How does an antibody grip a surface crowded with positive charge? On this target, a mobile element protein from Streptococcus mitis, the site mixes arginines and lysines with tyrosines and a proline. Basic side chains offer charged tips for salt bridges and long stems for packing, but covering those tips without a partner costs hydration.

Target sequence: MLDRFHIVQHMSRAMSCVRVQIMNQFHRKSHEYKAIKRYWKLIQQDSRKLSDKRFYRPTFRMHLANKEILDKLLSYSEDLKHHYHLYDSCFFTFRIRNRINFSGSLRTI

Starting antibody Fv: VH: QVQLVQSGAEVKKPGASVKVSCKASGYIFTDSVIHWVRQAPGQRLEWMGWIDVKNGQTRYSQKFQDRVTITRDTSTTTAYMELSSLRSEDTAVYYCALESLEDDVGGLAIWGQGTMVTVSS VL: DIVMTQSPDSLAVSLGERATINCKSSQSLLEPDTDKNYLAWYQQKPGQPPNLLIYWASSRYSGVPDRFSGSGSGTDFTLTISSLQAEDVAVYYCHQSVSAEQTFGGGTKVEIK

In silico complex, binder last:
Amino acid sequence: MLDRFHIVQHMSRAMSCVRVQIMNQFHRKSHEYKAIKRYWKLIQQDSRKLSDKRFYRPTFRMHLANKEILDKLLSYSEDLKHHYHLYDSCFFTFRIRNRINFSGSLRTI
Amino acid sequence: QVQLVQSGAEVKKPGASVKVSCKASGYIFTDSVIHWVRQAPGQRLEWMGWIDVKNGQTRYSQKFQDRVTITRDTSTTTAYMELSSLRSEDTAVYYCALESLEDDVGGLAIWGQGTMVTVSS
Amino acid sequence: DIVMTQSPDSLAVSLGERATINCKSSQSLLEPDTDKNYLAWYQQKPGQPPNLLIYWASSRYSGVPDRFSGSGSGTDFTLTISSLQAEDVAVYYCHQSVSAEQTFGGGTKVEIK
């Protein structure tokens, strides 16, 4: 049986592979490719831990928070959005199990 | 070959306006972001602003925001910088510069030859 | 505004010797949550426009000789000319584009001793 730490590592590796596969569907000179490559860490984080503090982002030429950047990245590909939501929902499942010792699973969604 | 060619030197009186042109060639003009940078004699380089040629979006330095207008004409592949209400301290060489067109390269890769603008009574 | 401070203002270096130019910014030039420092180095000779040497702190632009190298991150950056040549006599400027208001350093004049 994998402990919680090892499960999170496996999830992160899988999400990284999906991200790279989807990124490579874009032309290497495209904005989408560049943005996904530079901001890869946001796609591998729990959405609830992302800051809402805005900074100027030269990559986008806009003032954006990490939450807004993630939304932009996910808007580039419905496939990326779908896989990220599955990935992100796993963090919610582990959070509930840790807080209330919940035996039920939300994995069926 | 990528090239930026600017209009010729200008002499202006205080209070007038100047419009400097920057003709681009050798690449797809709408792929570019063009900056304007000036340099007074013996002074540092001073950033004035940029234009995204594709959508016409501009960003201006706060110092020049009330007096500078940057435009482009895609049919002639030309960018323009207009500076109004000229003063003697606006005497400088004005450069247009092109952001690198390569995806893994930054910085202002290609520069125009510069346009001397002299403001004197 | 991010203030860019270069040192020294000028330096004289013997042919074939190392020239070191420093640039310090008042704020970090790292785009948050990326590994990109938006710091560039330009060379300017009298009567000429600037020429791009280094972008993103340490990446050498195409056609720039190997003797030019950039290093540093955050607020402290260095341009090094490993073996000064006669054609390297110029003024060198650092430039930041991490903020919406872009700024240049005051320049460093490099001369032959």

Numbering is sequential along each chain, with no antibody scheme applied. Antibody residues are marked VH or VL. All structures and outcomes here are computed, and none has been confirmed by experiment.

At the start, CDR-L1 lies against target R38, Y39, R57, P58, T59 and N66, while VH V33, W50 and E99 gather around target R61. Each candidate is made from, and compared with, the best design so far, called the template.

Which binds the target more strongly, the template or a candidate with VL E31A and D33T?

Prediction: The template, by far. In its CDR-L1, VL E31 hydrogen-bonds to target Y39 and T59, while VL D33 forms a salt bridge with target R57 and a hydrogen bond to N66. The candidate has no reliable pose. Removing both acids plausibly dismantles this network, though their shares cannot be separated.

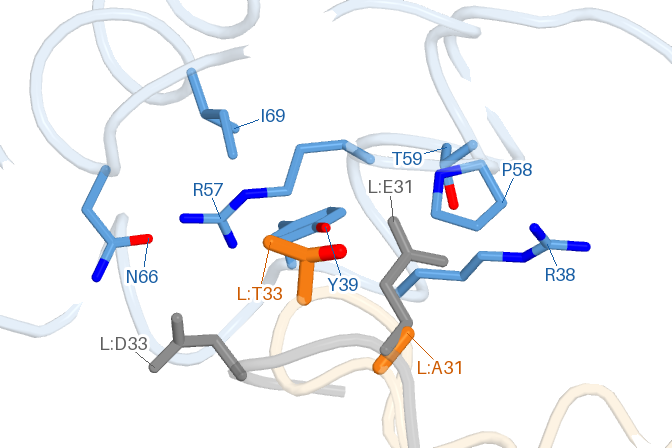
VL E31A and D33T, overlaid on the template's pose near target Y39, R57, T59 and N66, with old side chains gray, new ones orange and target residues blue. Each close-up shows one of several predicted models, with close polar atoms joined by dashes; the text follows the consensus of the predictions, so the two can differ.

Would VL E31F with D33N disrupt binding?

Prediction: Yes, severely, and the model cannot place the antibody with confidence. Phenylalanine lacks glutamate's hydrogen-bonding groups, and asparagine keeps aspartate's shape without its charge. Bulk and neutral polarity together seem a poor replacement for two acids beside target Y39 and R57.

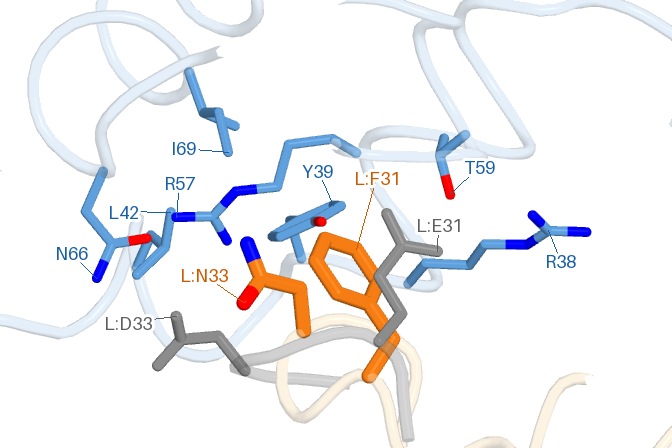
VL E31F and D33N, overlaid on the template's pose near target Y39, R57, T59 and N66.

Is there any binding penalty from VL S99W?

Prediction: None, and no bonus either. This CDR-L3 serine only grazes target Y56, and the much larger tryptophan does the same. An aromatic ring placed near another does not necessarily stack on it.

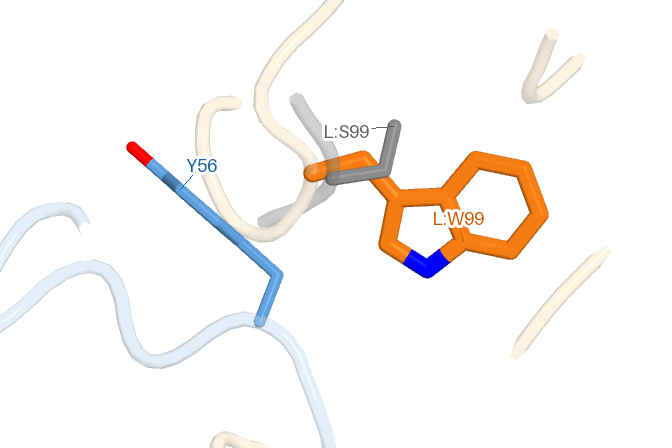
VL S99W beside target Y56.

Does VL Y38N leave the target bound more firmly than the template does?

Prediction: No, about as firmly. The CDR-L1 tyrosine hydrogen-bonds to target R38 and T59 and rests on P58, whereas asparagine merely brushes P58. Salt bridges appear elsewhere, from VH D104 to target R28 and from VL D35 to target K41, and may offset the loss.

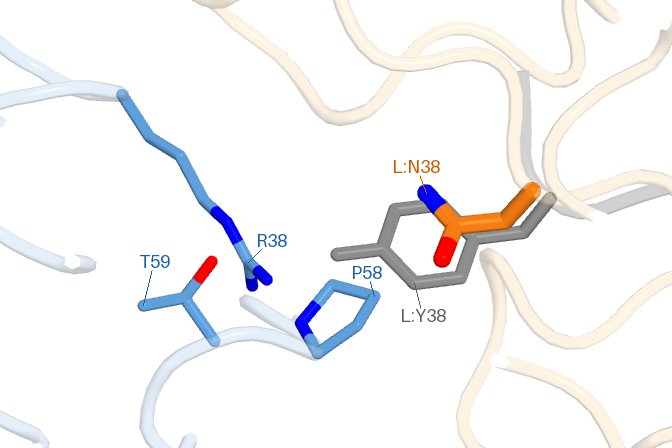
VL Y38N with target R38, P58 and T59.

Would VH D104E count as an affinity-maturing substitution?

Prediction: No, affinity stays flat. The CDR-H3 aspartate has only marginal contact with target R28 and K37, and glutamate has equally marginal contact with target K34. The charge is preserved, and the extra reach finds no firm partner.

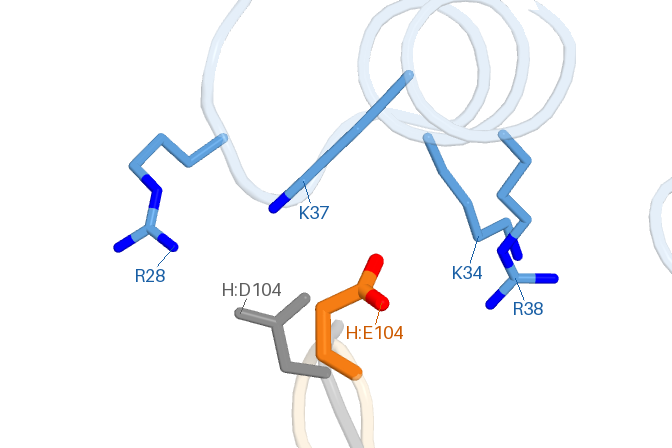
VH D104E among target R28, K34, K37 and R38.

Rank VH D103K against the template: which binds more strongly?

Prediction: The template is far stronger. Its CDR-H3 aspartate lies against target K29, while the lysine candidate yields no dependable pose. A likely reason is repulsion, since the substitution brings positive charge to an already basic patch.

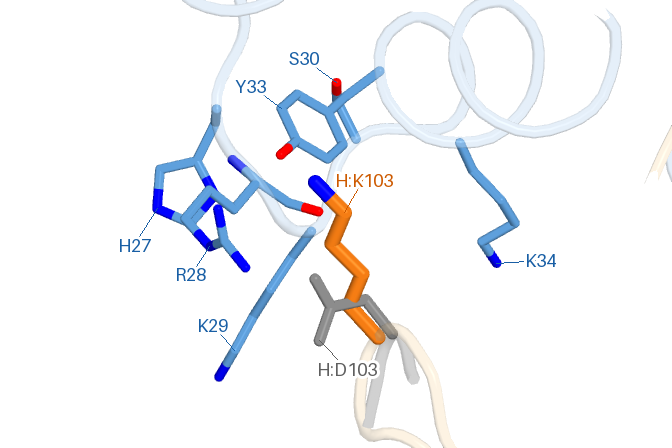
VH D103K, overlaid on the template's pose near target R28, K29 and K34.

Would VH D52L disrupt binding?

Prediction: No, it enhances binding. Neither aspartate nor leucine makes steady contact with the target from this CDR-H2 position, and VH D103 loses its packing against target K29. The contacts do not explain the gain, which may be an indirect effect on the loop. VH D52L enters the template.

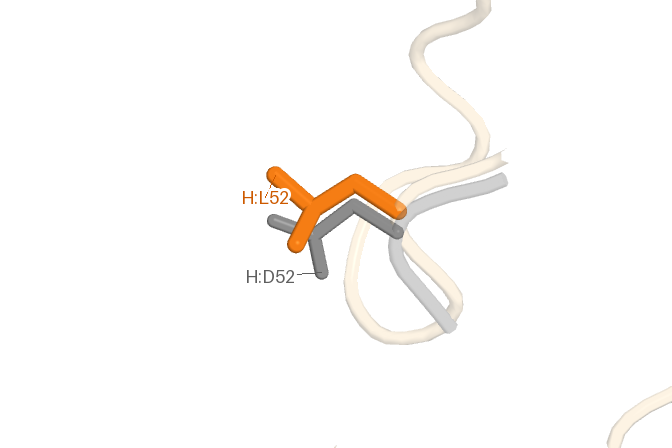
VH D52L, with no target residue close enough to be drawn.

Does VL Y38H carry a binding penalty?

Prediction: No, nor a bonus. Histidine keeps the tyrosine's packing on target P58 but drops its hydrogen bonds to R38 and T59. Meanwhile VH V33 and L52 gain packing on target R61, and VH D103 on target R28. As with asparagine, the tyrosine's hydrogen bonds appear replaceable.

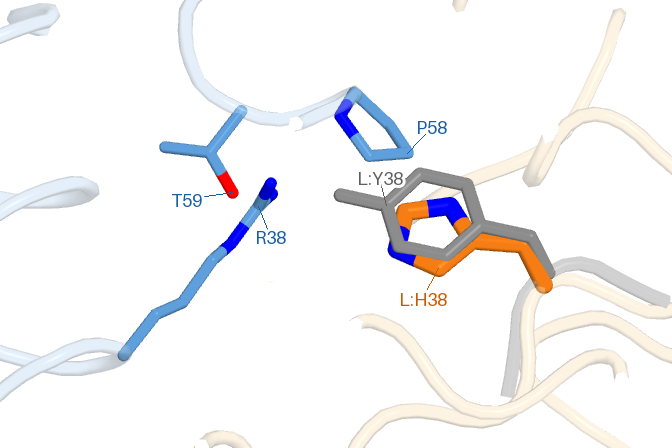
VL Y38H with target R38, P58 and T59.

Is the target held more firmly with VL A100S?

Prediction: No, just as firmly. Alanine and serine both sit against target Y56 from CDR-L3. The added hydroxyl picks up no hydrogen bond to the target, so one small side chain seems to serve as well as the other.

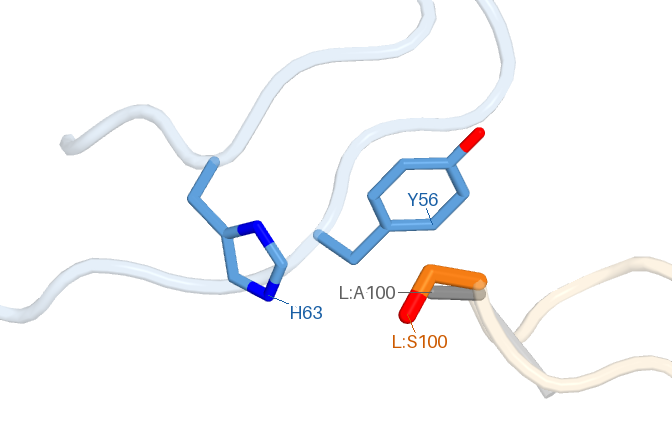
VL A100S near target Y56 and H63.

Would VH R59V mature affinity?

Prediction: No, affinity is essentially unchanged. The CDR-H2 arginine skims target Y56, R61 and H63, and valine has no lasting contact. Shedding a positive charge might seem attractive against this target, but at this peripheral position it makes little difference.

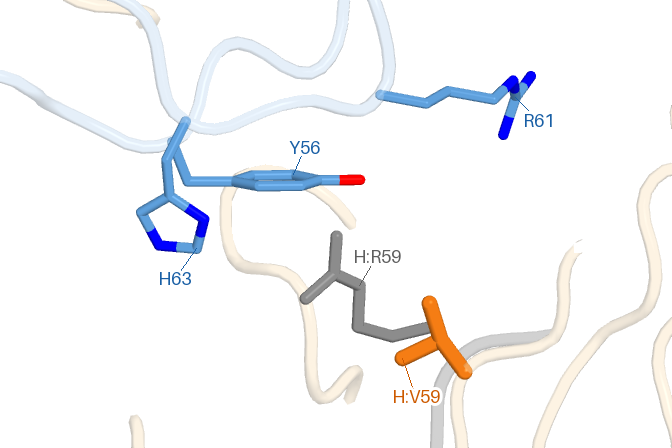
VH R59V near target Y56, R61 and H63.

Set VL D33E against the template: which binds more strongly?

Prediction: The candidate appears stronger. Glutamate keeps the aspartate's salt bridge to target R57, hydrogen bond to N66 and packing on Y39, and exchanges packing on L42 for packing on N66. Nearby, VL E31 gives up its packing on target R57 and P58 and a hydrogen bond to T59, but gains a salt bridge to R57. The extra methylene may let both acids engage that arginine together. VL D33E is carried forward.

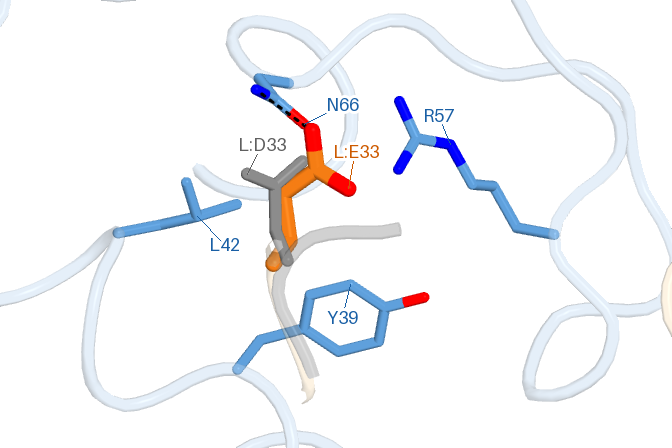
VL D33E with target Y39, L42, R57 and N66.

Would VH D103F with VL A100P disrupt binding?

Prediction: No, the pair improves it. At VH 103, a faint contact with target K34 becomes a faint one with R38, and VL P100 rests on target Y56 as alanine does.

More happens elsewhere. VH L52 packs against target R61, VH L101 against target K29, and the VH E102 backbone hydrogen-bonds to target R38, while VL K36 loses its packing on that arginine. The loops may settle more favorably, but neither substitution can be credited alone. Both join the template. Evidently VH 103 need not be acidic, which fits the idea that lysine's positive charge is the trouble there.

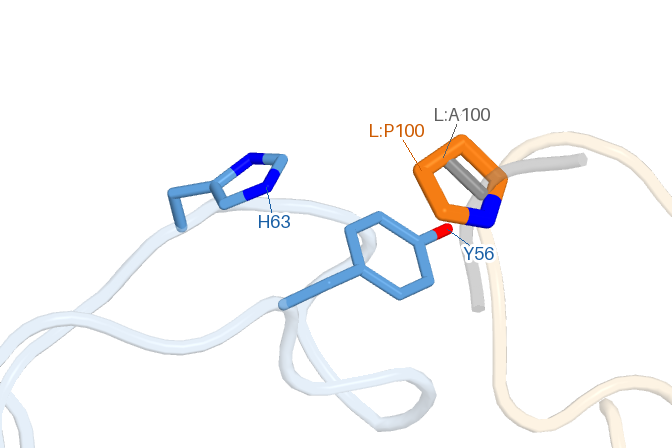
VL A100P near target Y56 and H63.

Any binding penalty from VL E33W with P100N?

Prediction: Yes, a large one, and the antibody adopts a different pose. VL W33 lies against target K37 in place of the glutamate's contacts with Y39, R57 and N66. VL N100 leaves target Y56 and just brushes K29 and K34. Losing the salt bridge is a plausible cause, although the proline is removed at the same time.

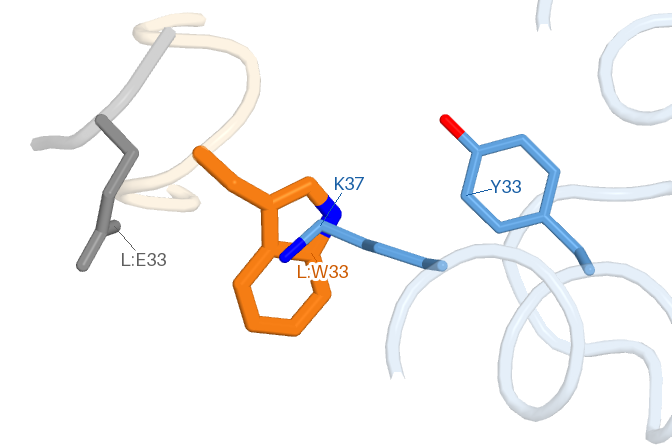
VL E33W near target Y33 and K37, with the template overlaid on the candidate's pose.

Do VH D104L and VL T34L leave the target bound more firmly?

Prediction: No, far less firmly. In the current template, VH D104 forms salt bridges with target K34 and R38, whereas leucine can only pack against K34. VL L34 keeps the threonine's packing on target R38 and Y39. VL P32 gains contact with target F55, but VL E31 loses its hold on target Y39, and the backbone bond from VH E102 to target R38 goes too. The lost charge pairing is a natural suspect, though the bulkier VL 34 may also disturb CDR-L1.

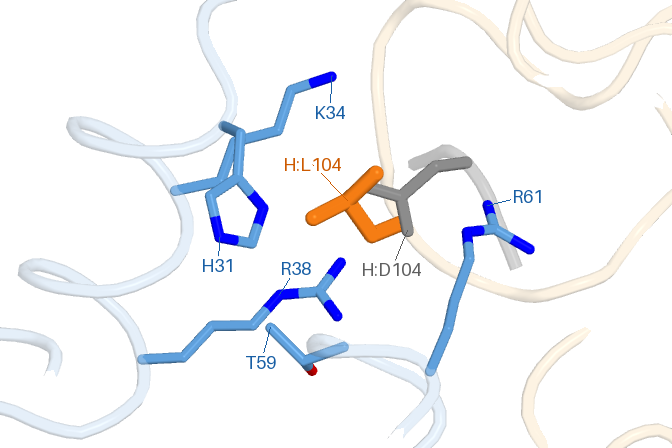
VH D104L with target K34 and R38.

Would VL E33P with Y38S be considered affinity-maturing?

Prediction: No, the pair sharply erodes affinity, and no convincing pose emerges. Proline cannot reproduce the glutamate's bonds to target R57 and N66, and it constrains the CDR-L1 backbone. Serine removes the ring that rests on target P58. Since VL 38 tolerates other residues in earlier templates, suspicion falls mainly on the proline, without proof.

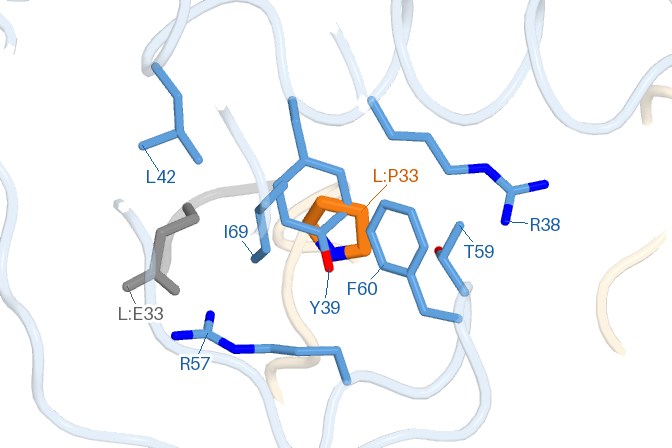
VL E33P, overlaid on the template's pose near target Y39, L42 and R57.

Which binds more strongly, the template or a candidate with VL E31V and S99N?

Prediction: The template, by a wide margin, and the candidate's placement is uncertain. Valine can supply neither the hydrogen bond to target Y39 nor the salt bridge to R57 that VL E31 makes. VL S99 scarcely meets target Y56 and accepts tryptophan in the starting design, so the missing glutamate is the likelier cause.

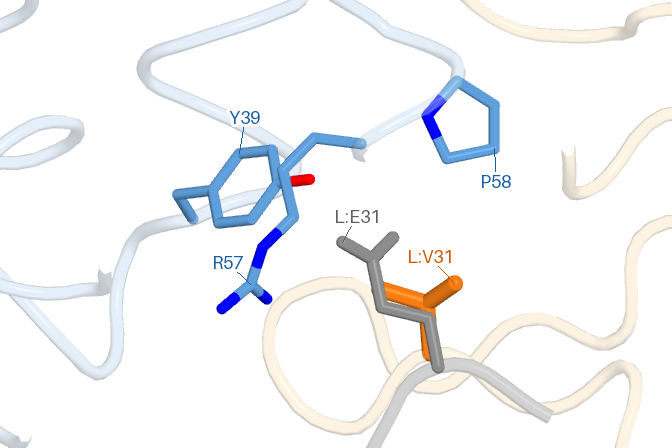
VL E31V, overlaid on the template's pose near target Y39, R57 and P58.

Would VH E99D disrupt binding?

Prediction: Yes, badly. This CDR-H3 acid keeps its salt bridge to target R61, but other contacts vanish: VH L52 with target R61, VH L101 with target K29, and the VH E102 backbone with target R38. The shorter side chain may preserve the charge pair only by pulling its surroundings out of position.

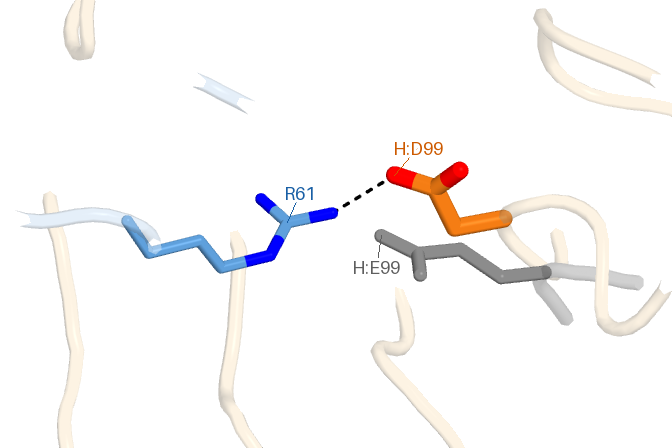
VH E99D with target R61.

The best design overall combines VH D52L and D103F with VL D33E and A100P. It is predicted to bind far better than the starting antibody, and its interface is modelled with confidence.

Final antibody Fv: VH: QVQLVQSGAEVKKPGASVKVSCKASGYIFTDSVIHWVRQAPGQRLEWMGWILVKNGQTRYSQKFQDRVTITRDTSTTTAYMELSSLRSEDTAVYYCALESLEFDVGGLAIWGQGTMVTVSS VL: DIVMTQSPDSLAVSLGERATINCKSSQSLLEPETDKNYLAWYQQKPGQPPNLLIYWASSRYSGVPDRFSGSGSGTDFTLTISSLQAEDVAVYYCHQSVSPEQTFGGGTKVEIK

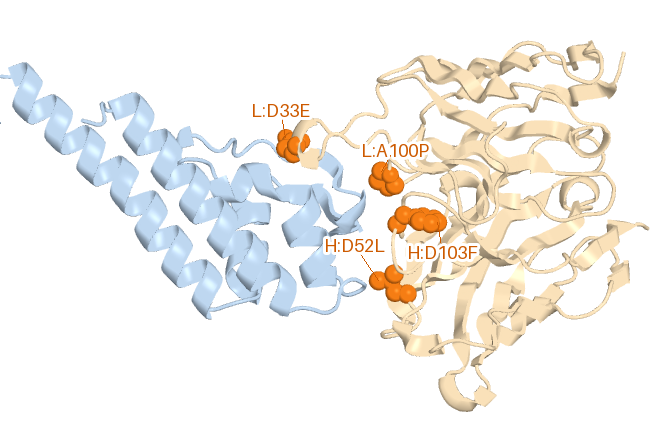
The whole final complex, with the target pale blue, the antibody pale orange and side chains that differ from the start as orange spheres.

The predictions favor acids of the right length aimed at the target's basic residues. In CDR-L1, glutamates at VL 31 and 33 share target R57 and hydrogen-bond to Y39 and N66, respectively, while VL D35 pairs with target K41. In CDR-H3, VH 99 needs the reach of glutamate at target R61, and VH D104 bridges target K34 and R38.

Packing surrounds these charge pairs. VH V33, W50 and L52 enclose target R61, VH L101 meets target K29, VL T34 and W56 flank target R38, and VL Y38 and VH V105 cover target P58. A compact residue at VL 100 suits target Y56. Leucine at VH 52 is favored over aspartate, as is the pairing of VH F103 with VL P100. VH 59, VL 38 and VL 99 tolerate the single substitutions tried, with no predicted gain.

The predictions argue against lysine at VH 103 and against shortening VH E99. They also disfavor replacing the acids at VL 31, VL 33 or VH 104 with neutral residues, although each such loss is tested only alongside a second substitution.